Fitting a minibinder to a Kineococcus anti-anti-sigma factor

How can one small protein cover greasy side chains without stranding the charges beside them? The target, an anti-anti-sigma factor from Kineococcus, poses this problem with a site where nonpolar helical residues lie among loops bearing acids, arginine and exposed backbone.

Target sequence: MTTTTMSTEIPGPALRVRVLSTPSRRTVLLDGEFEAGSADLVRTTVGHLLHPGREVVLDLGHVTFCDVPACNALFACAHDARDVGARLELVHVGDFHRRVFALVGLDAVLPVDGHRRGVCAAGSLEAAG

Starting binder, 94 residues: GPSDLEVRAEIEGGKIVIRARRVDGDDYDHAFVLNLSARFVELFADADIDQLRAWAERTLEHFLRRIPGLSAAQRQTIRAAFRALFDRFFDELR

Predicted starting complex, target first:
Amino acid sequence: MTTTTMSTEIPGPALRVRVLSTPSRRTVLLDGEFEAGSADLVRTTVGHLLHPGREVVLDLGHVTFCDVPACNALFACAHDARDVGARLELVHVGDFHRRVFALVGLDAVLPVDGHRRGVCAAGSLEAAG
Amino acid sequence: GPSDLEVRAEIEGGKIVIRARRVDGDDYDHAFVLNLSARFVELFADADIDQLRAWAERTLEHFLRRIPGLSAAQRQTIRAAFRALFDRFFDELR
């Protein structure tokens, strides 16, 4: 009775992509590691959903790692959305990745996460960091 | 031969850049660029720089994985050069 020796390889695609649709909104759910090997998949998936006046939301809540090529893919998505007149935003970005996105300038070309700050018509604003 | 790669690592305009090409090639075939904007100080002044370094090194590993023909020794040399450039760049910003 010989037990098979198993070499556990990291699965090929590090990222799973799922799309949820409502009449006015498309949510692209990313799960796993968003990196160079999945950059084209994410850009192509988002690109097919872009439409004038449509809201596309990229949900990063289950993204465990996002590297430089992934940031470049997000820049490309932002430019594609602007070219078409669609709205694109990132939501559920973790604190570390939010700071990385700010560092590379991604927050200048598309909204990054839903801000938790409130805008008070009669009072003060809390600065979002 | 196939292990003959030229690797160049430097700081360019606030970016850490690593380029690799075949010695017999005309152009650099692969480039890794890490942009550390002027906002670095405001975003990571109280942050754990070790965490940012670990992120940057993991990004470098994904880049190296995509270059065919790199030896383990070449990978280690590139890692060391990157670490030195990152630490020097951070020291210069402080």

All structures and binding changes here are computed predictions, not experimental observations. Each round makes substitutions in the best binder so far, the parent sequence, and is ranked against it.

Problem 1. The binder takes S to R at position 37, a loop residue with no steady target contact, and H to K at position 62, which rests on target E35 and F65 from helix 1. How does it rank?

Solution. It ranks worse, and its placement on the target is uncertain. Neither substitution can be blamed individually.

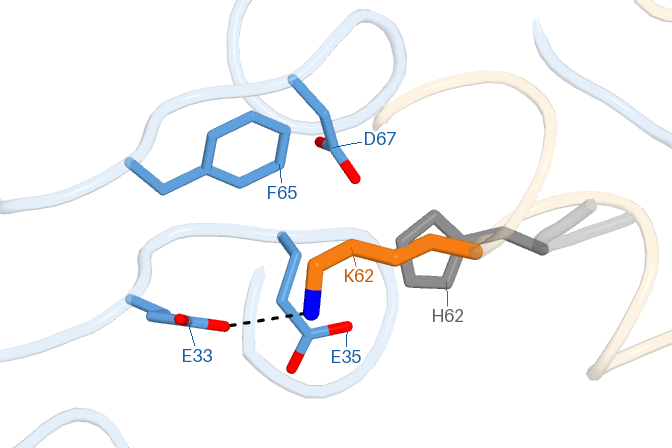
H to K at position 62 near target E33, E35, F65 and D67, with the old side chain gray, the new one orange and target residues blue. Throughout, dashed lines are the polar contacts of just the one model drawn; the text goes by what most predictions agree on, which may be fewer bonds.

Problem 2. Loop residue F44 lies against target F96, R99 and L103, while R65 in helix 1 grazes target E35. What follows from F to N at position 44 and R to P at position 65?

Solution. The variant ranks far worse, with no dependable binding geometry. Asparagine may cover the greasy patch poorly, and proline may disrupt the helix.

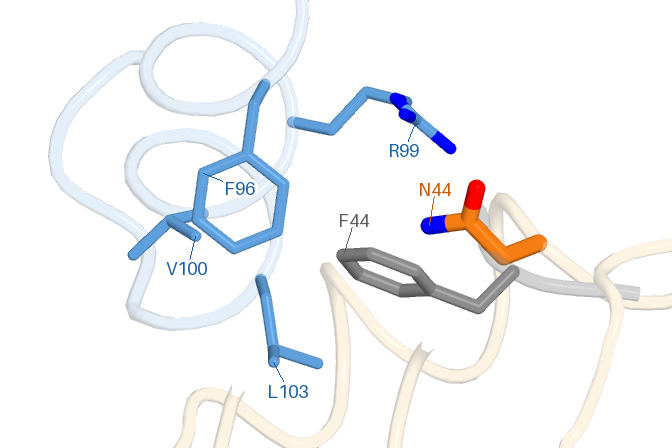
F to N at position 44, overlaid on the parent's pose, with target F96, R99, V100 and L103.

Problem 3. Consider N to K at position 35, in strand 3, and L to Y at position 52, in helix 1. The old residues just brush target L103 and F96, respectively. Does the ranking move?

Solution. It stays about level, and the parent sequence is kept. K35 skims target V104 and Y52 leans on target V100 and L103, without evident net benefit.

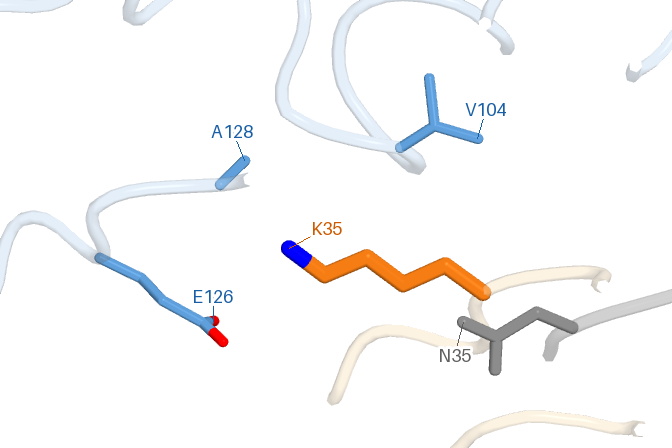
N to K at position 35, with target V104, E126 and A128.

Problem 4. This round makes S to F at position 37, which has no regular partner, and A to E at position 47, a helix 1 residue at the fringe of target R99. What happens?

Solution. The design ranks worse and cannot be placed reliably. The loop may tolerate a bulky ring poorly, but the glutamate could also be responsible.

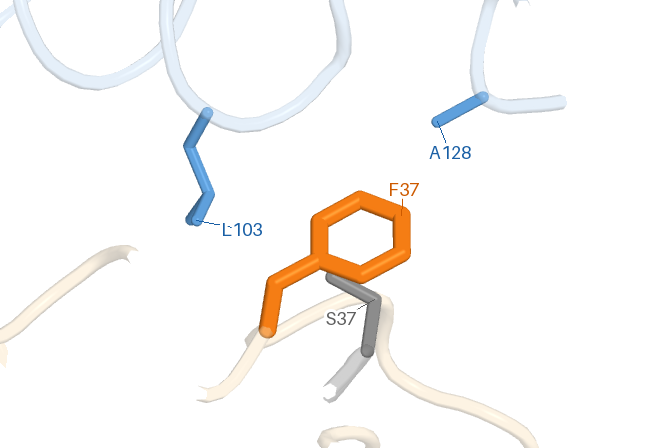
S to F at position 37, with target L103 and A128.

Problem 5. Binder F40 and F44 both touch target L103, and F44 also meets target F96 and R99. How do F to W at position 40 and F to H at position 44 fare?

Solution. They rank worse, leaving the docking in doubt. Aromatic rings may not be interchangeable here, since tryptophan is larger and histidine more polar.

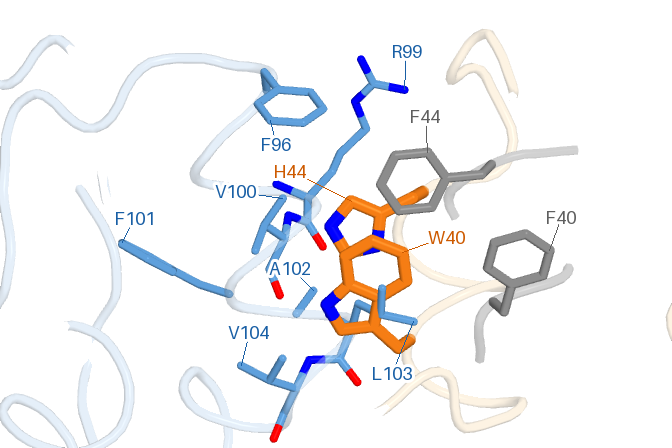
F to W at position 40 and F to H at position 44, overlaid on the parent's pose, with target F96 and R99 through V104.

Problem 6. In helix 1, T59 sits against target D67 and V68, and R66 against target A36. What comes of T to S at position 59 and R to Y at position 66?

Solution. The pair ranks better and is carried forward. S59 keeps those contacts and hydrogen-bonds to the backbone of target V68, while Y66 covers target A36 and G37. Elsewhere, binder F32 gains contact with target V68. Losing a methyl may let the hydroxyl approach, and a flat ring may suit the small loop residues, though neither effect is isolated.

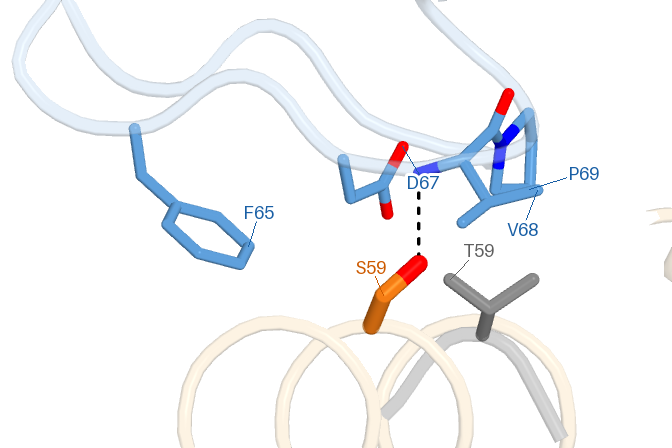
T to S at position 59, with target F65, D67, V68 and P69.

Problem 7. In helix 1, D48 forms a salt bridge with target R99, and R58 forms one with target E33 while touching F65. What is the effect of D to N at position 48 and R to Q at position 58?

Solution. The result ranks worse. N48 loses steady contact and Q58 keeps only target F65. Neutral amides cannot form salt bridges, so at least one of those charges probably helps.

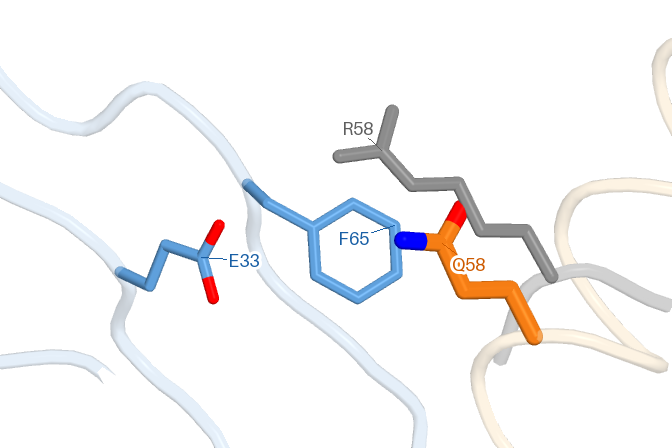
R to Q at position 58, with target E33 and F65.

Problem 8. Loop residue R39 bonds to the target's A102 backbone and D107, but lies near the like charge of R117. Binder H62 still touches target E35 and F65. Where do R to Y at position 39 and H to M at position 62 lead?

Solution. This variant ranks worse, with no trustworthy pose. Removing arginine's polar bonds may cost more than relieving repulsion gains, and methionine offers the target's acids no polar partner.

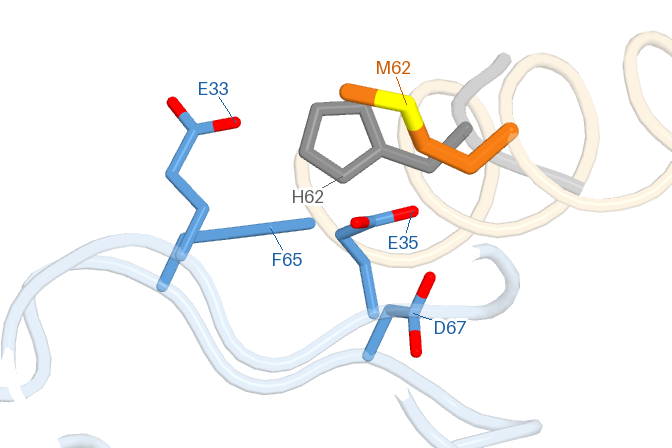
H to M at position 62, with target E33, E35, F65 and D67.

Problem 9. Binder S37 now hydrogen-bonds to the backbone of target L103, while I49 and A84, in helices 1 and 2, make no lasting contact. What about S to P at position 37, I to P at position 49 and A to S at position 84?

Solution. Together they rank worse, and the binding mode is unresolved. Proline lacks both a hydroxyl and a backbone NH, so it could break the loop's bond or unsettle helix 1.

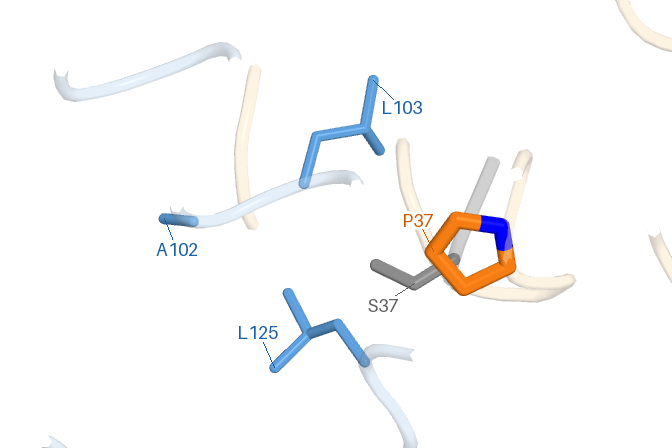
S to P at position 37, with target A102, L103 and L125.

Problem 10. Loop residue L36 touches target L103, whose backbone bonds to binder S37. How do L to F at position 36 and S to T at position 37 compare?

Solution. The ranking is essentially unchanged, so the parent sequence stays. F36 still touches target L103, and T37 keeps the bond, adds a backbone-to-backbone one and contacts target L103 and V104. Binder R39 loses its bond to target A102, perhaps offsetting the gains.

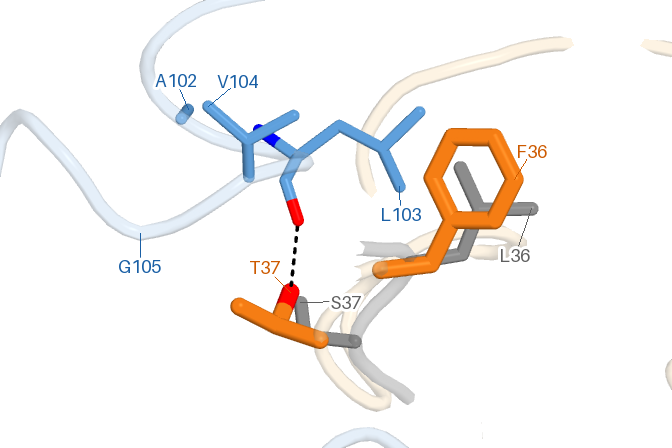
L to F at position 36 and S to T at position 37, with target A102 through G105.

Problem 11. Helix 1 receives D to P at position 46, which has no steady partner, and H to K at position 62, which lies on target E35 and F65. What is the outcome?

Solution. The design ranks far better and becomes the parent sequence. K62 forms salt bridges with target E35 and D67, while P46 makes no steady contact. The binder shifts, its N35 engaging target N72 and F75 as its R39 releases target A102 and D107. Lysine plausibly suits the acids, and proline may stabilize the start of the helix. The same lysine ranks worse in round 1, so the accompanying substitution or the parent evidently matters.

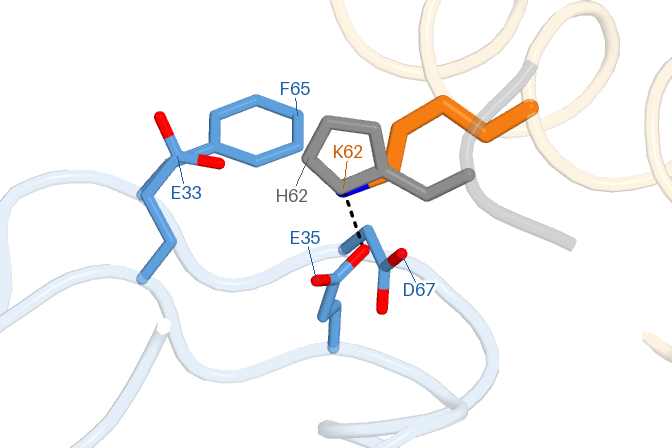
H to K at position 62, with target E33, E35, F65 and D67.

Problem 12. Take I to L at position 16 in strand 2, H to F at position 30 in strand 3, and A to E at position 72 in helix 2. None of the old residues steadily touches the target. How does the design do?

Solution. It ranks better, and all three are retained. The new residues also lack steady contact. Elsewhere, binder L43 gains a backbone hydrogen bond to target R99 and binder D48 meets target L103, while other contacts lapse. The contacts do not explain the gain, which may arise within the binder's fold.

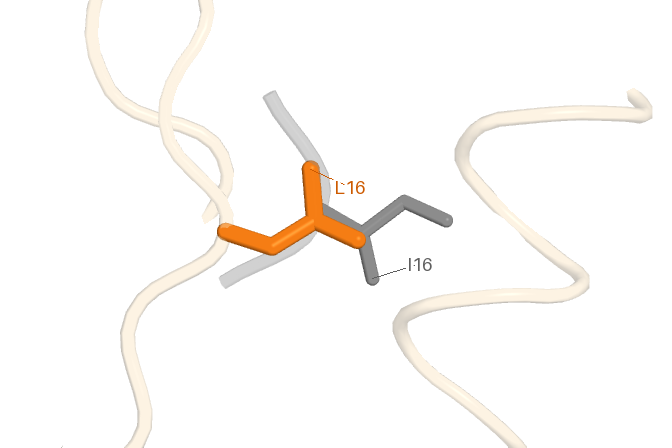
I to L at position 16, with no target residue near enough to draw.

Problem 13. Binder F40 rests on target L103, F44 now only brushes target R99 and L103, and R58 touches target F65. What results from F to S at position 40, F to L at position 44 and R to Y at position 58?

Solution. This combination ranks far worse. None of the new residues holds a contact, and the binder shifts, losing hydrogen bonds to target N72, R99 and L103. Removing the phenylalanines may uncover the nonpolar patch, although Y58 could share the blame.

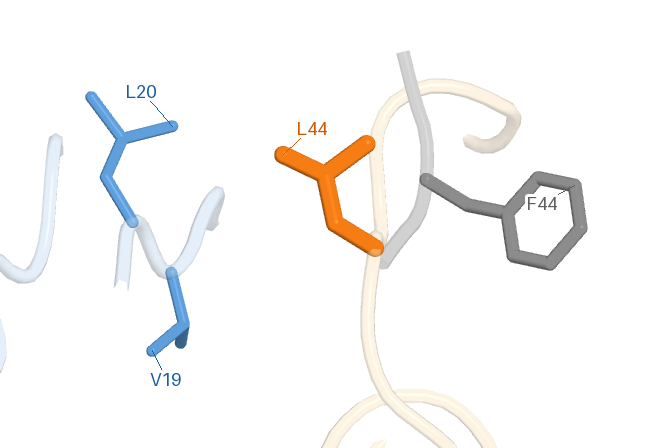
F to L at position 44, with the old binder overlaid on the new pose, near target V19 and L20.

Problem 14. Binder S37 bonds backbone to backbone with target L103, D48 pairs with target R99 and touches L103, and T77 in helix 2 has no steady partner. How do S to R at position 37, D to E at position 48 and T to R at position 77 rank?

Solution. They rank far worse. R37 keeps the backbone bond, E48 keeps the salt bridge, and R77 finds no partner. Yet the binder moves, and its N35 loses target N72 and F75. Longer side chains may preserve local bonds while displacing the wider interface.

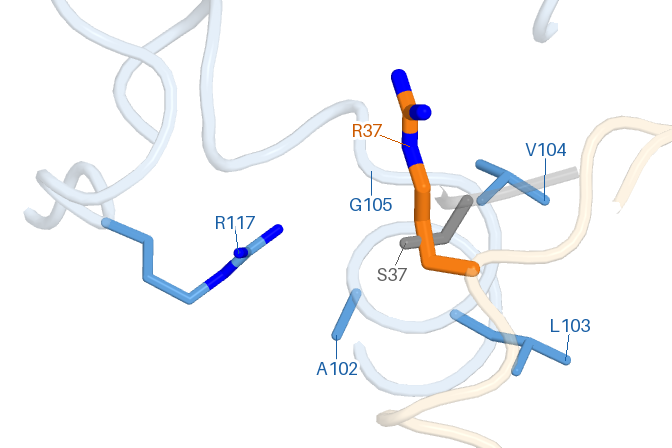
S to R at position 37, with target A102 through G105 and R117.

Problem 15. Neither binder A31, in strand 3, nor A38, in the loop, has a regular target contact. What do A to V at position 31 and A to I at position 38 bring?

Solution. The variant ranks far worse. V31 makes no steady contact, and I38 only grazes target V104 and G105. The pose changes, breaking hydrogen bonds to target N72 and L103 and pulling binder F40 off L103. Branched side chains may crowd the fold or the loop.

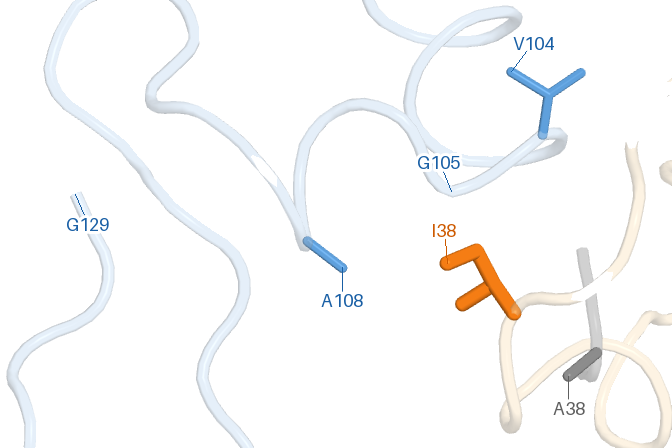
A to I at position 38, with target V104, G105, A108 and G129.

Problem 16. Binder D48 engages target R99 and L103. W55, also in helix 1, nestles among target F65, D67, V68, C71, F96, V100 and V104 and bonds to the C66 backbone, while binder S59 bonds to target D67 and V68. What about D to E at position 48, W to Y at position 55 and S to H at position 59?

Solution. The set ranks far worse, and no reliable complex emerges. Tyrosine may underfill the pocket and histidine may crowd the target's loop, but their effects cannot be separated from glutamate's.

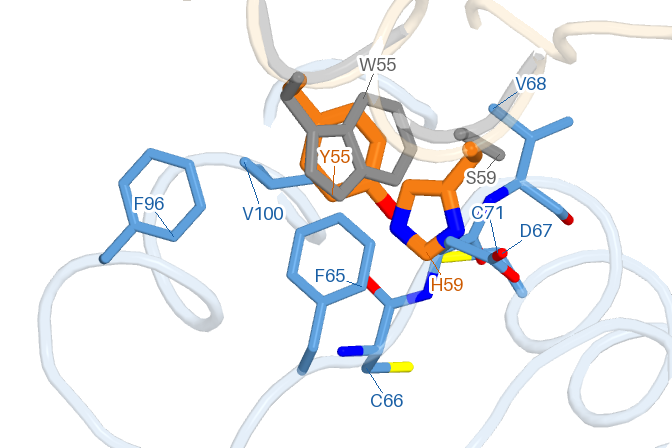
W to Y at position 55 and S to H at position 59, overlaid on the parent's pose, with target F65 through V68, C71, F96 and V100.

The best design comes from round 12 and carries the substitutions of rounds 6, 11 and 12. It ranks far better than the start, with a confidently predicted interface.

Final binder: GPSDLEVRAEIEGGKLVIRARRVDGDDYDFAFVLNLSARFVELFAPADIDQLRAWAERSLEKFLRYIPGLSEAQRQTIRAAFRALFDRFFDELR

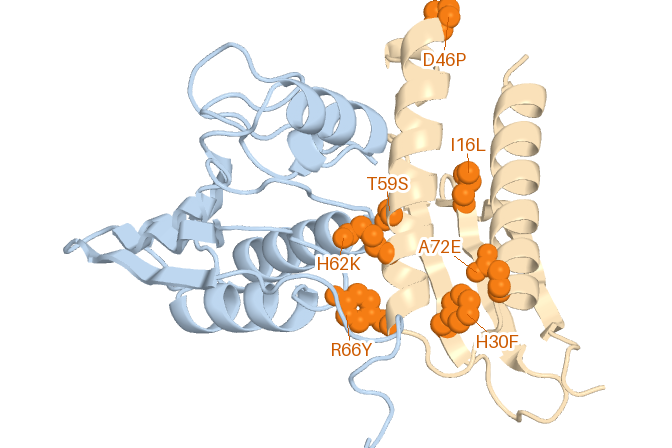
The final complex, with the target pale blue, the binder pale orange and side chains that differ from the start as orange spheres.

What does this target want? The predictions favor a binder whose helix 1 carries tryptophan at 55 for the nonpolar pocket, a small hydroxyl at 59 for target D67 and V68, lysine at 62 for the acidic cluster, and tyrosine at 66 over target E35, A36 and G37. They also favor keeping aspartate at 48 opposite target R99 and arginine at 58 beside target F65. In strand 3, binder F32 covers target V68 and P69, and binder N35 bonds to target N72. In the loop, a small residue at 37 and phenylalanine at 40 hold target L103.

The predictions lean against bulk at binder positions 31, 37, 38 and 59, replacing the phenylalanines at 40 and 44, neutralizing 48 and 58 together, and proline inside helix 1 rather than at its start. Every round changes several residues, so these preferences remain inferences from combinations.